The surface that this nanobody (VHH) covered on its target, an MmcQ/YjbR family DNA-binding protein from Bacteroidota, spanned several strands, a neighbouring helix and nearby loops. It was largely hydrophobic, with a few charged side chains. All structures and outcomes were computed: binding effects were predictions from modelled interfaces, not measurements.

Target sequence: MWKKPPFGPDTLVFKIGGKIFLLVGLDQIDELRFNVKCNPERAIELREKYEHTVLPGYHMNKKHWNTIIANRELDDKKLEELILHSYSLIMESLPTKIKQEIKGGS

Starting nanobody: QVQLQESGGGLVEAGGSLRLSCLGSGLTSGILLMGWFRQAPGKEREFVASIIKITGTTNYADSVKGRFTISRDNAKNTVYLQMSSLKPEDTAVYYCAGVTVRTPAVWGQGTQVTVSS

The two are predicted to dock like this:
Amino acid sequence: MWKKPPFGPDTLVFKIGGKIFLLVGLDQIDELRFNVKCNPERAIELREKYEHTVLPGYHMNKKHWNTIIANRELDDKKLEELILHSYSLIMESLPTKIKQEIKGGS
Amino acid sequence: QVQLQESGGGLVEAGGSLRLSCLGSGLTSGILLMGWFRQAPGKEREFVASIIKITGTTNYADSVKGRFTISRDNAKNTVYLQMSSLKPEDTAVYYCAGVTVRTPAVWGQGTQVTVSS
């Protein structure tokens, strides 16, 4: 029996340039959860608009991260958009040299 | 509904290579990432590798880093697991999984990989 740490063995962690942009929780078989980075003002708007689906980030900075509960108010395209938003924020936060290496070497 | 079908498993000697395929059918546009998991007899199912559809970003279990490569062919709705430097410890049923907005995740039926010493 394994312990349940914040990111646990059943959490998928995705990074770009060494920084996390997406966490996918697989510990609830009937309710997948996604942690994504978000612009702070947009994060608040999303939580207000989708109060049963978009929550303050679990185990992440709650100003900049949301937890999204799958199979609720958001469709696939919206979830993809939010994942891309997180990816973009993290990518732009990387040092210029690292960004060039990722774009040039991908 | 999305359906996943694995292929490419088999018997291989230690140090050998195999390429697993996972073909998606149905409304696959709803899949956000695809991955491979494996289960050896008497053990829990464990994560092996995953790839995010829209970014191409990959993730690997430490036990397979440098030996396994996950890739995707968007035109064929297929995800691959290239396995090399295989060890007896890699013996397991390999499952393809798709993570969607809907729950539960979609799973294939599995393909057996057996690595002989």
């Amino acid at each position: 029996m394994w312990k349940k740490p914040p990111f646990g063995p059943d959490t998928l962690v995705f990074k770009i340039g060494g920084k996390i942009f997406l966490l996918v929780g697989l510990d609830q078989i009937d309710e997948l959860r996604f942690n994504v980075k978000c612009n702070p003002e947009r994060a608040i708007e999303l939580r207000e608009k989708y109060e049963h689906t978009v929550l303050p980030g679990y185990h992440m900075n709650k100003k900049h991260w949301n937890t999204i509960i799958a199979n609720r108010e958001l469709d696939d395209k919206k979830l993809e958009e939010l994942i891309l938003h997180s990816y973009s924020l993290i990518m732009e936060s990387l040092p210029t040299k690292i960004k060039q290496e990722i774009k040039g070497g991908s | 509904q999305v359906q996943l079908q694995e292929s490419g498993g088999g018997l291989v000697e230690a140090g050998g290579s195999l390429r697993l395929s996972c073909l998606g059918s149905g409304l696959t546009s709803g899949i956000l990432l695809m991955g491979w998991f494996r289960q050896a007899p008497g053990k829990e199912r464990e994560f092996v590798a995953s790839i995010i559809k829209i970014t191409g970003t990959t993730n690997y279990a430490d036990s397979v880093k440098g030996r396994f490569t996950i890739s995707r062919d968007n035109a064929k709705n297929t995800v691959y697991l290239q396995m090399s430097s295989l060890k007896p410890e890699d013996t397991a049923v390999y499952y393809c999984a798709g993570v969607t907005v809907r729950t539960p995740a979609v799973w294939g039926q599995g393909t057996q990989v057996t690595v002989s010493s």

Residues are numbered sequentially along each chain, not by an antibody scheme. Every swap was in the binder, and each mutant was built on and compared with the baseline, the best design up to that point.

## Mutant 1: T55Y/T100W

T55Y/T100W scored below the starting design. Thr55 in CDR2 had rested against the target's Tyr87, while Thr100 in CDR3 had no consistent partner. With two large aromatics in their place, the complex could not be modelled with confidence. Crowding was a possible cause, but neither swap could be singled out.

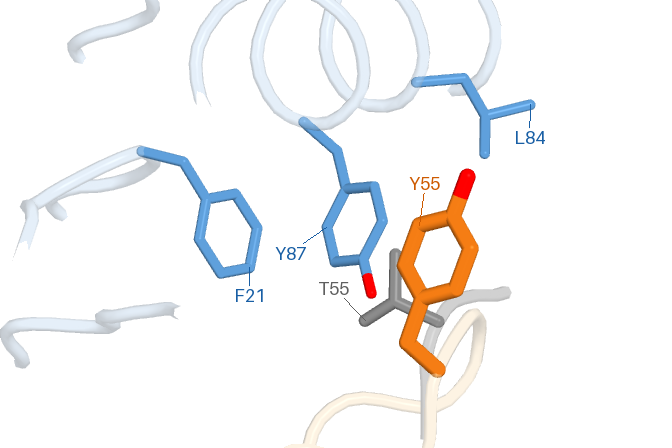
T55Y near Phe21, Leu84 and Tyr87, with the old side chain in gray, the new one in orange and the target's residues in blue. Only one of the repeated predictions is pictured each time, with dashes for its possible hydrogen bonds; a bond that most other predictions lack is treated as absent in the text.

## Mutant 2: T57I/N59H

Predicted affinity was lower for T57I/N59H, both in CDR2. Thr57 had touched the target's Phe21, and Asn59 had lain against Phe14 while hydrogen-bonding to the backbone of Val13. Histidine may have been unable to reproduce that bond, though no reliable binding mode emerged to test the idea.

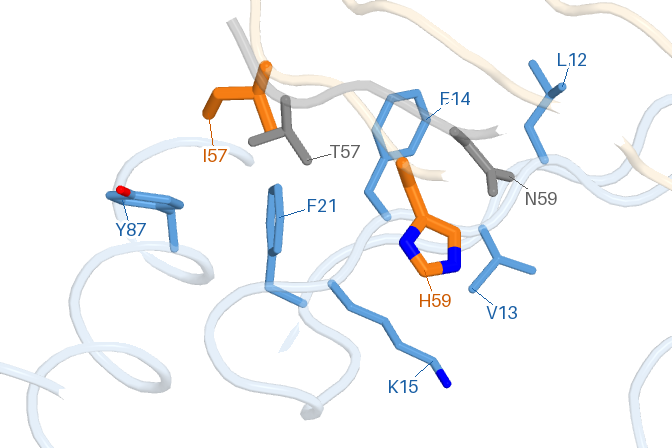
T57I/N59H beside the target's Val13, Phe14 and Phe21.

## Mutant 3: G30A/L33E

The CDR1 pair G30A/L33E scored about level with the baseline. Ala30 settled against the target's Asp76, which glycine had only grazed. Leu33 had contacted the target's Phe14, whereas Glu33 met Trp2 in a different binding mode. The tie therefore said little about whether a charge suited the original site, and neither swap was kept.

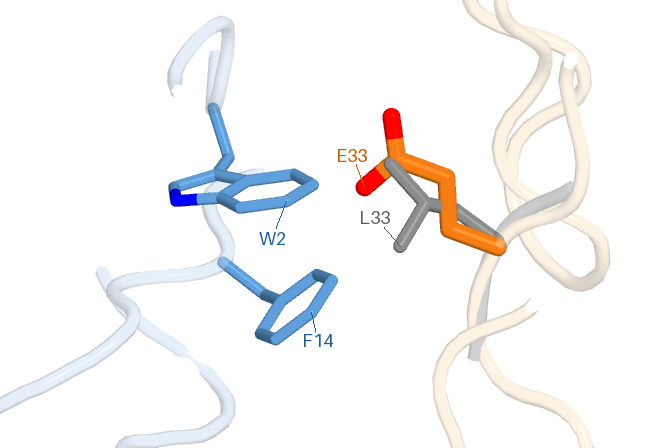
L33E with the target's Trp2 and Phe14, the old binder overlaid on the new pose.

## Mutant 4: A105Y

A105Y in CDR3 left predicted affinity essentially unchanged. Alanine had no regular contact, while tyrosine reached the target's Phe7 and Leu26 and hydrogen-bonded to the Leu26 backbone. However, the binder's Leu32 let go of Leu79 and Glu80 on the helix, which may have cancelled the gain. Ala105 stayed.

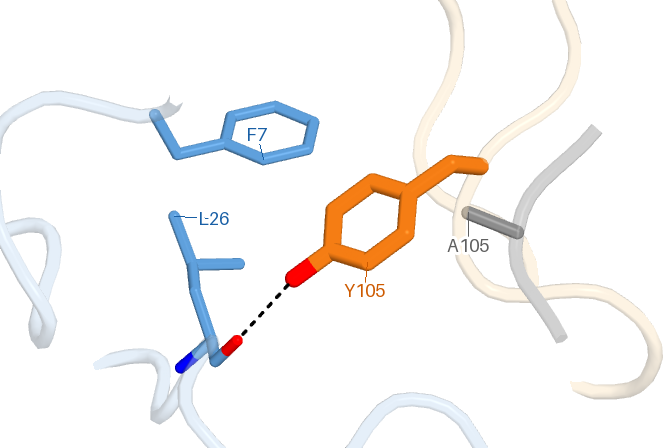
A105Y next to the target's Phe7 and Leu26.

## Mutant 5: T55S/R102H

T55S/R102H scored far below the baseline. Serine removed the methyl group from Thr55, which had touched the target's Tyr87. Histidine replaced a CDR3 arginine that had only brushed the target's Asn71. No trustworthy complex was obtained, so the cost could not be divided between the swaps.

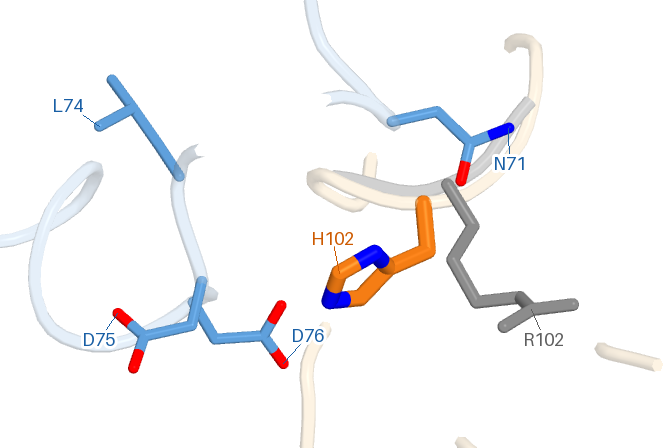
R102H near the target's Asn71, Asp75 and Asp76.

## Mutant 6: L32K/V101N

With L32K/V101N, predicted affinity was much higher, and this mutant became the baseline. In CDR1, Leu32 had contacted the target's Phe34, Leu79 and Glu80, but Lys32 had no lasting partner. In CDR3, Val101 had lain against Asp75, Asp76 and Leu79, with a backbone hydrogen bond to Asn71. Asn101 kept Leu79 and instead hydrogen-bonded to Asp76, a natural partner for an amide.

The binder also shifted. Its Leu33 gained the target's Val24 and Phe34, and its framework Phe37 gained Asp10, while its Ile52 left Phe21 and Leu22. The benefit may have come from this reseating as much as from either new side chain.

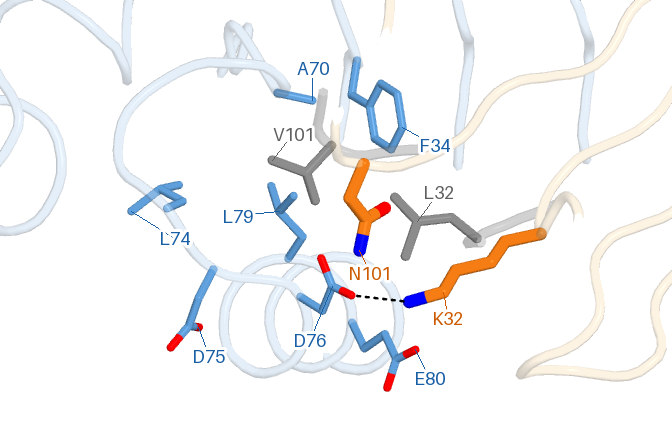
L32K/V101N with the target's Phe34, Asp76, Leu79 and Glu80.

## Mutant 7: K53I

K53I in CDR2 scored far below the new baseline. Lys53 had formed a salt bridge with the target's Glu80 in the starting design, but by now it had no stable contact, and isoleucine made none either. The contacts did not explain the drop.

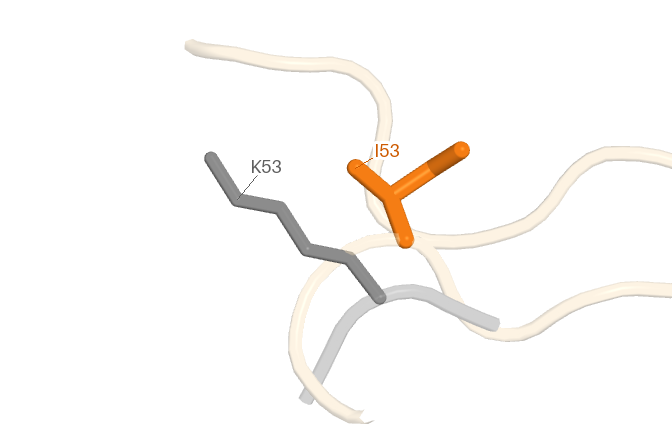
K53I, with no target residue close enough to be drawn.

## Mutant 8: A105Y

On this baseline, A105Y lowered predicted affinity. Ala105 already touched the target's Leu26, and tyrosine added Pro6. Elsewhere the binder's Asn101 picked up Ala70, but its Leu33 lost Val24. The ring may have gained a peripheral contact at the expense of more central packing.

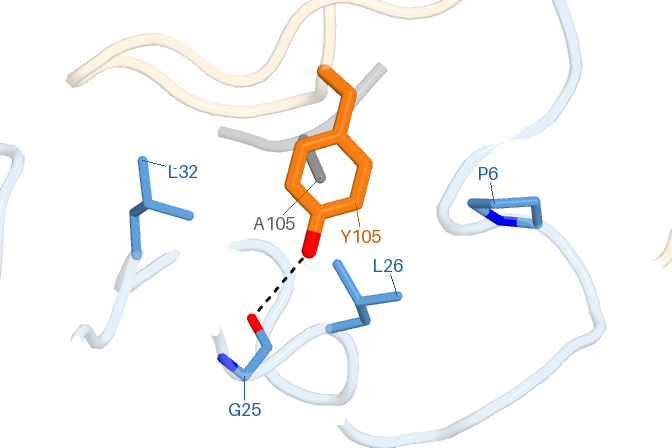
A105Y beside the target's Pro6 and Leu26.

## Mutant 9: G35N/R102K

G35N/R102K scored below the baseline. In CDR1, Gly35 had skimmed the target's Leu12, and asparagine only grazed Leu12 and Phe14. Lys102 leaned on Asn71, whereas arginine had lightly touched Asp76. The binder's Asn59 regained its bond to the Val13 backbone, but Leu33 lost Phe34 and Phe37 lost Asp10 and Thr11. That looser packing was a plausible cause.

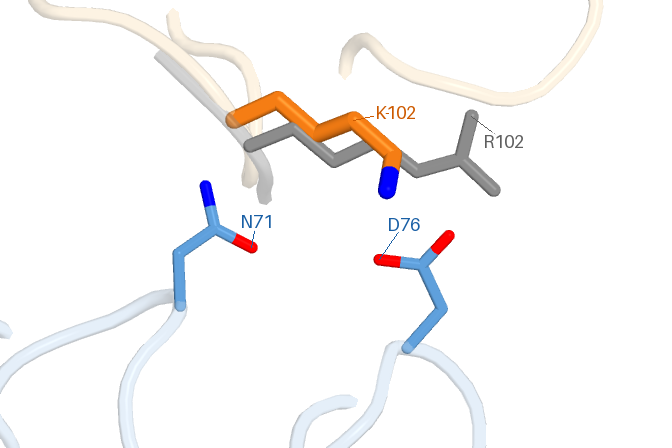
R102K near the target's Asn71 and Asp76.

## Mutant 10: S50D/N59D

Predicted affinity barely moved with S50D/N59D in CDR2. Like serine, Asp50 hydrogen-bonded to the target's Val13 backbone and touched Phe14, and it added Leu12. Asp59 kept asparagine's packing and backbone bond at Lys15 but lost Phe14, which the binder's Thr57 picked up. Short polar residues seemed able to serve the same backbone sites even when charged. The baseline was retained.

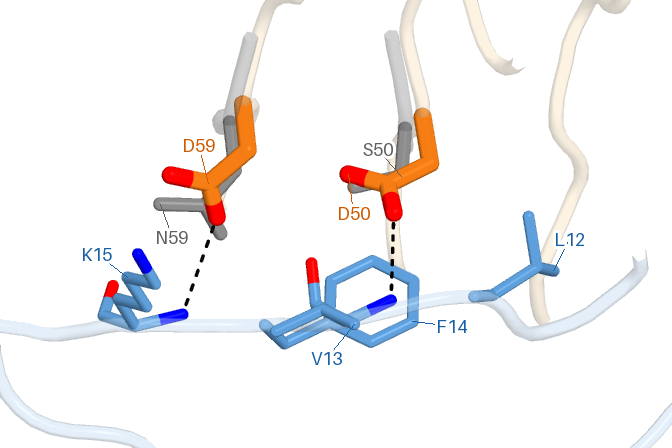
S50D/N59D along the target's Leu12, Val13, Phe14 and Lys15.

## Mutant 11: I54V

Trimming a carbon with I54V in CDR2 gave lower predicted affinity. Valine touched the same helix residues as isoleucine: Glu80, Ile83 and Leu84. The binder's Ile52 gained Ile83, and its Phe37 lost Thr11. The smaller side chain probably filled the helix surface less completely.

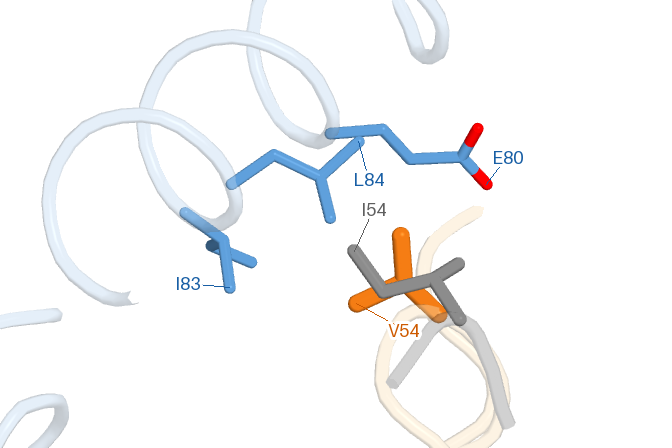
I54V against the target's Glu80, Ile83 and Leu84.

## Mutant 12: K32I

K32I scored below the baseline. Isoleucine reached the target's Phe34 and Leu79, where lysine had held no contact. Yet the binder's Leu33 traded Phe34 for Leu12, its Phe37 lost Thr11, and the bond to the Val13 backbone passed from Ser50 to Asn59. A hydrophobic residue at 32 may have competed with Leu33 for Phe34, which would also fit the starting design with Leu32.

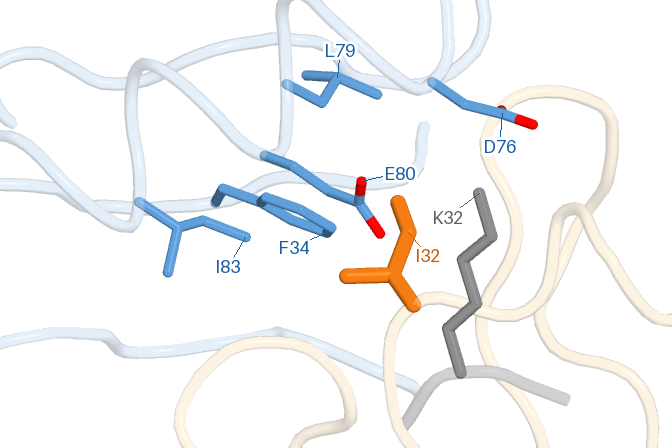
K32I near the target's Phe34 and Leu79.

## Mutant 13: T55L

T55L raised predicted affinity and was carried forward as the baseline. Threonine had been touching the target's Phe21 and Tyr87. Leucine kept both and took over Leu84 from the binder's Ile54. A larger aliphatic side chain probably suited this hydrophobic patch between strand and helix better than a small polar one.

Elsewhere, the binder's Leu33 added Leu22. Its Asn59 gave up Phe14 and the Lys15 backbone bond, packing against Val13 and bonding to that backbone instead.

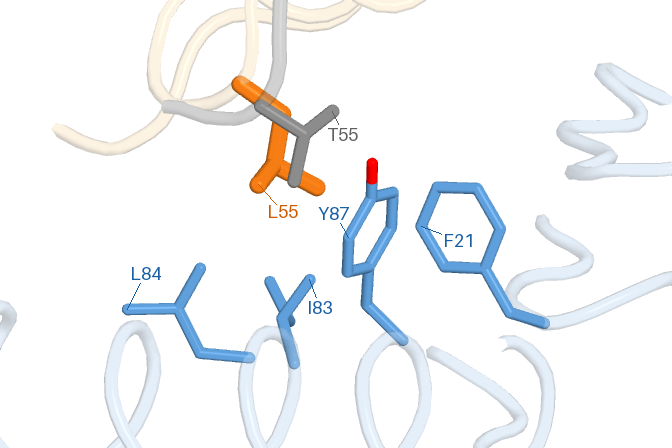
T55L among the target's Phe21, Ile83, Leu84 and Tyr87.

## Mutant 14: I52F/A105Y

Predicted affinity was far lower for I52F/A105Y. In CDR2, Phe52 added the target's Leu22 and Ile83 to isoleucine's contact with Phe14, while Tyr105 added Pro5 to Leu26. The binder moved, and its Lys53 again formed a salt bridge with Glu80, but Ile31 traded Ile83 for Phe34 and Leu33 lost Leu22 and Val24. The rings appeared to displace existing packing. A105Y had already hurt on the previous baseline, so Phe52's share was uncertain.

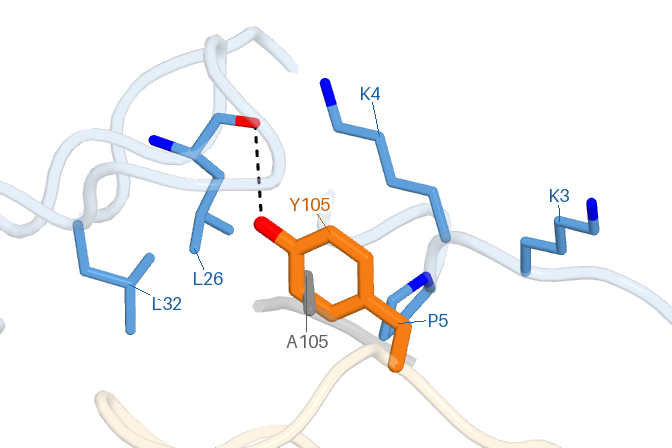
A105Y with the target's Pro5 and Leu26.

## Mutant 15: I54Y/N101V

I54Y/N101V scored below the baseline. Tyr54 kept the target's Glu80 but lost isoleucine's contact with Ile83. Val101 touched Asp76 and Leu79, without asparagine's hydrogen bond to Asp76 or its contact with Ala70. The binder's Leu33 also lost Val24, and in CDR3 Val99 moved from Leu26 to the target's Leu32, which Pro104 released. Either swap could have been responsible.

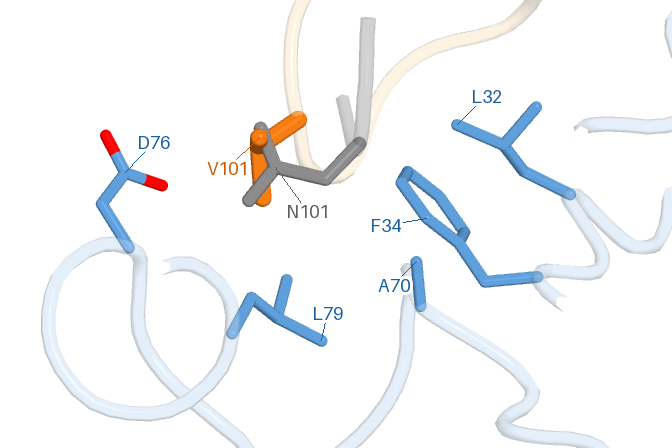
N101V near the target's Ala70, Asp76 and Leu79.

## Mutant 16: T103A

T103A in CDR3 reduced predicted affinity, although both side chains only skimmed the target's Leu32. The changes lay along the loop: the binder's Val99 moved from Leu26 to Leu32, Asn101 lost Ala70, and Pro104 lost Leu32. The branched threonine may have helped hold CDR3 in shape.

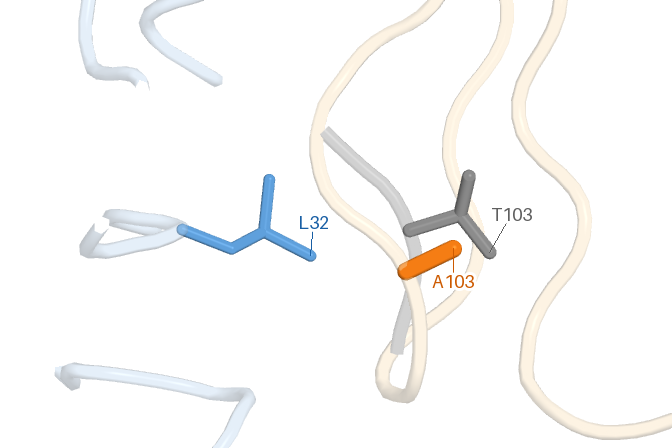
T103A beside the target's Leu32.

## Mutant 17: L55H/N101K

L55H/N101K scored far below the baseline. His55 retained the target's Leu84 but lost leucine's contacts with Phe21 and Tyr87. Lys101 lay against Asp76 without a salt bridge, giving up asparagine's hydrogen bond and its contacts with Ala70 and Leu79. As the binder shifted, its Val99 gained Phe34, while Leu33 lost Val24, Phe37 lost Asp10 and Asn59 lost its packing against Val13. Both sites seemed to fit less well, but their effects were not separated.

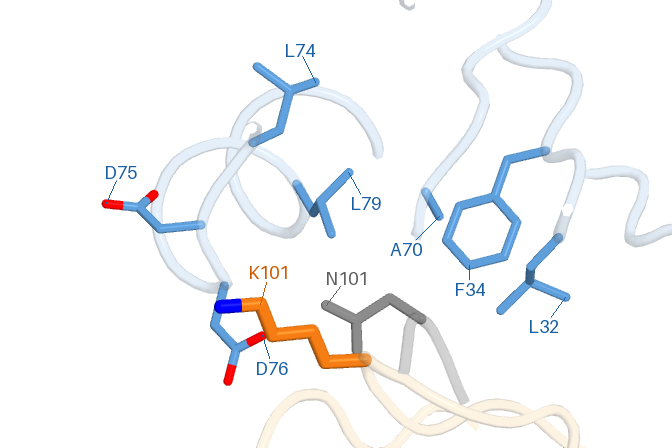
N101K near the target's Ala70, Asp76 and Leu79.

## What the predictions favored

The best design was mutant 13, carrying L32K/T55L/V101N. Its predicted affinity was far higher than that of the start, and its interface was modelled with moderate confidence.

Final nanobody: QVQLQESGGGLVEAGGSLRLSCLGSGLTSGIKLMGWFRQAPGKEREFVASIIKILGTTNYADSVKGRFTISRDNAKNTVYLQMSSLKPEDTAVYYCAGVTNRTPAVWGQGTQVTVSS

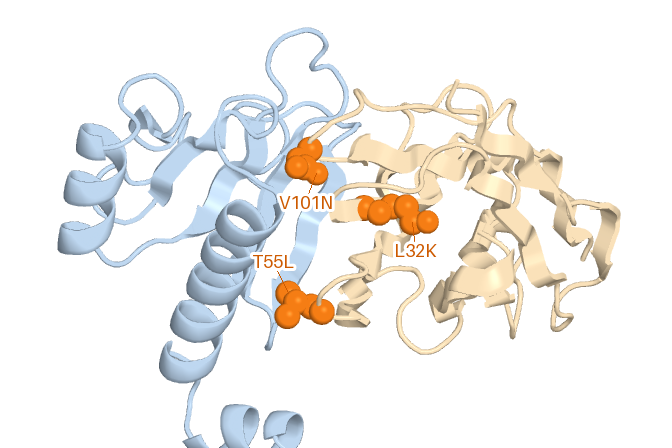
The final complex, with the target in pale blue, the binder in pale orange and the side chains that differ from the start as orange spheres.

The predictions favored aliphatic side chains on the target's hydrophobic strands and helix. The binder's Leu33 covered Phe14, Leu22, Val24 and Phe34, with Ile52 also on Phe14. Ile31 and Ile54 lined the helix at Glu80 and Ile83, and Leu55 bridged Phe21, Leu84 and Tyr87. Around the target's Leu26 sat Val99, Ala105 and the framework aromatics Phe37 and Trp107.

Polar sites were best served by short hydrogen-bonding residues: the binder's Ser50 and Asn59 on the Val13 backbone, where the aspartate pair was tolerated, and Asn101 on Asp76, although position 101 was never changed alone. Arg45 and Arg102 formed modelled salt bridges with the target's Asp10 and Asp76, respectively.

The predictions argued against shrinking the binder's Ile54 or Thr103, and against isoleucine in place of Lys32 or Lys53, even though neither lysine held a steady contact. No mutant that introduced an aromatic ring scored above its baseline, though most carried a second swap. New contacts were generally a poor trade when they loosened Leu33 from the target's strands.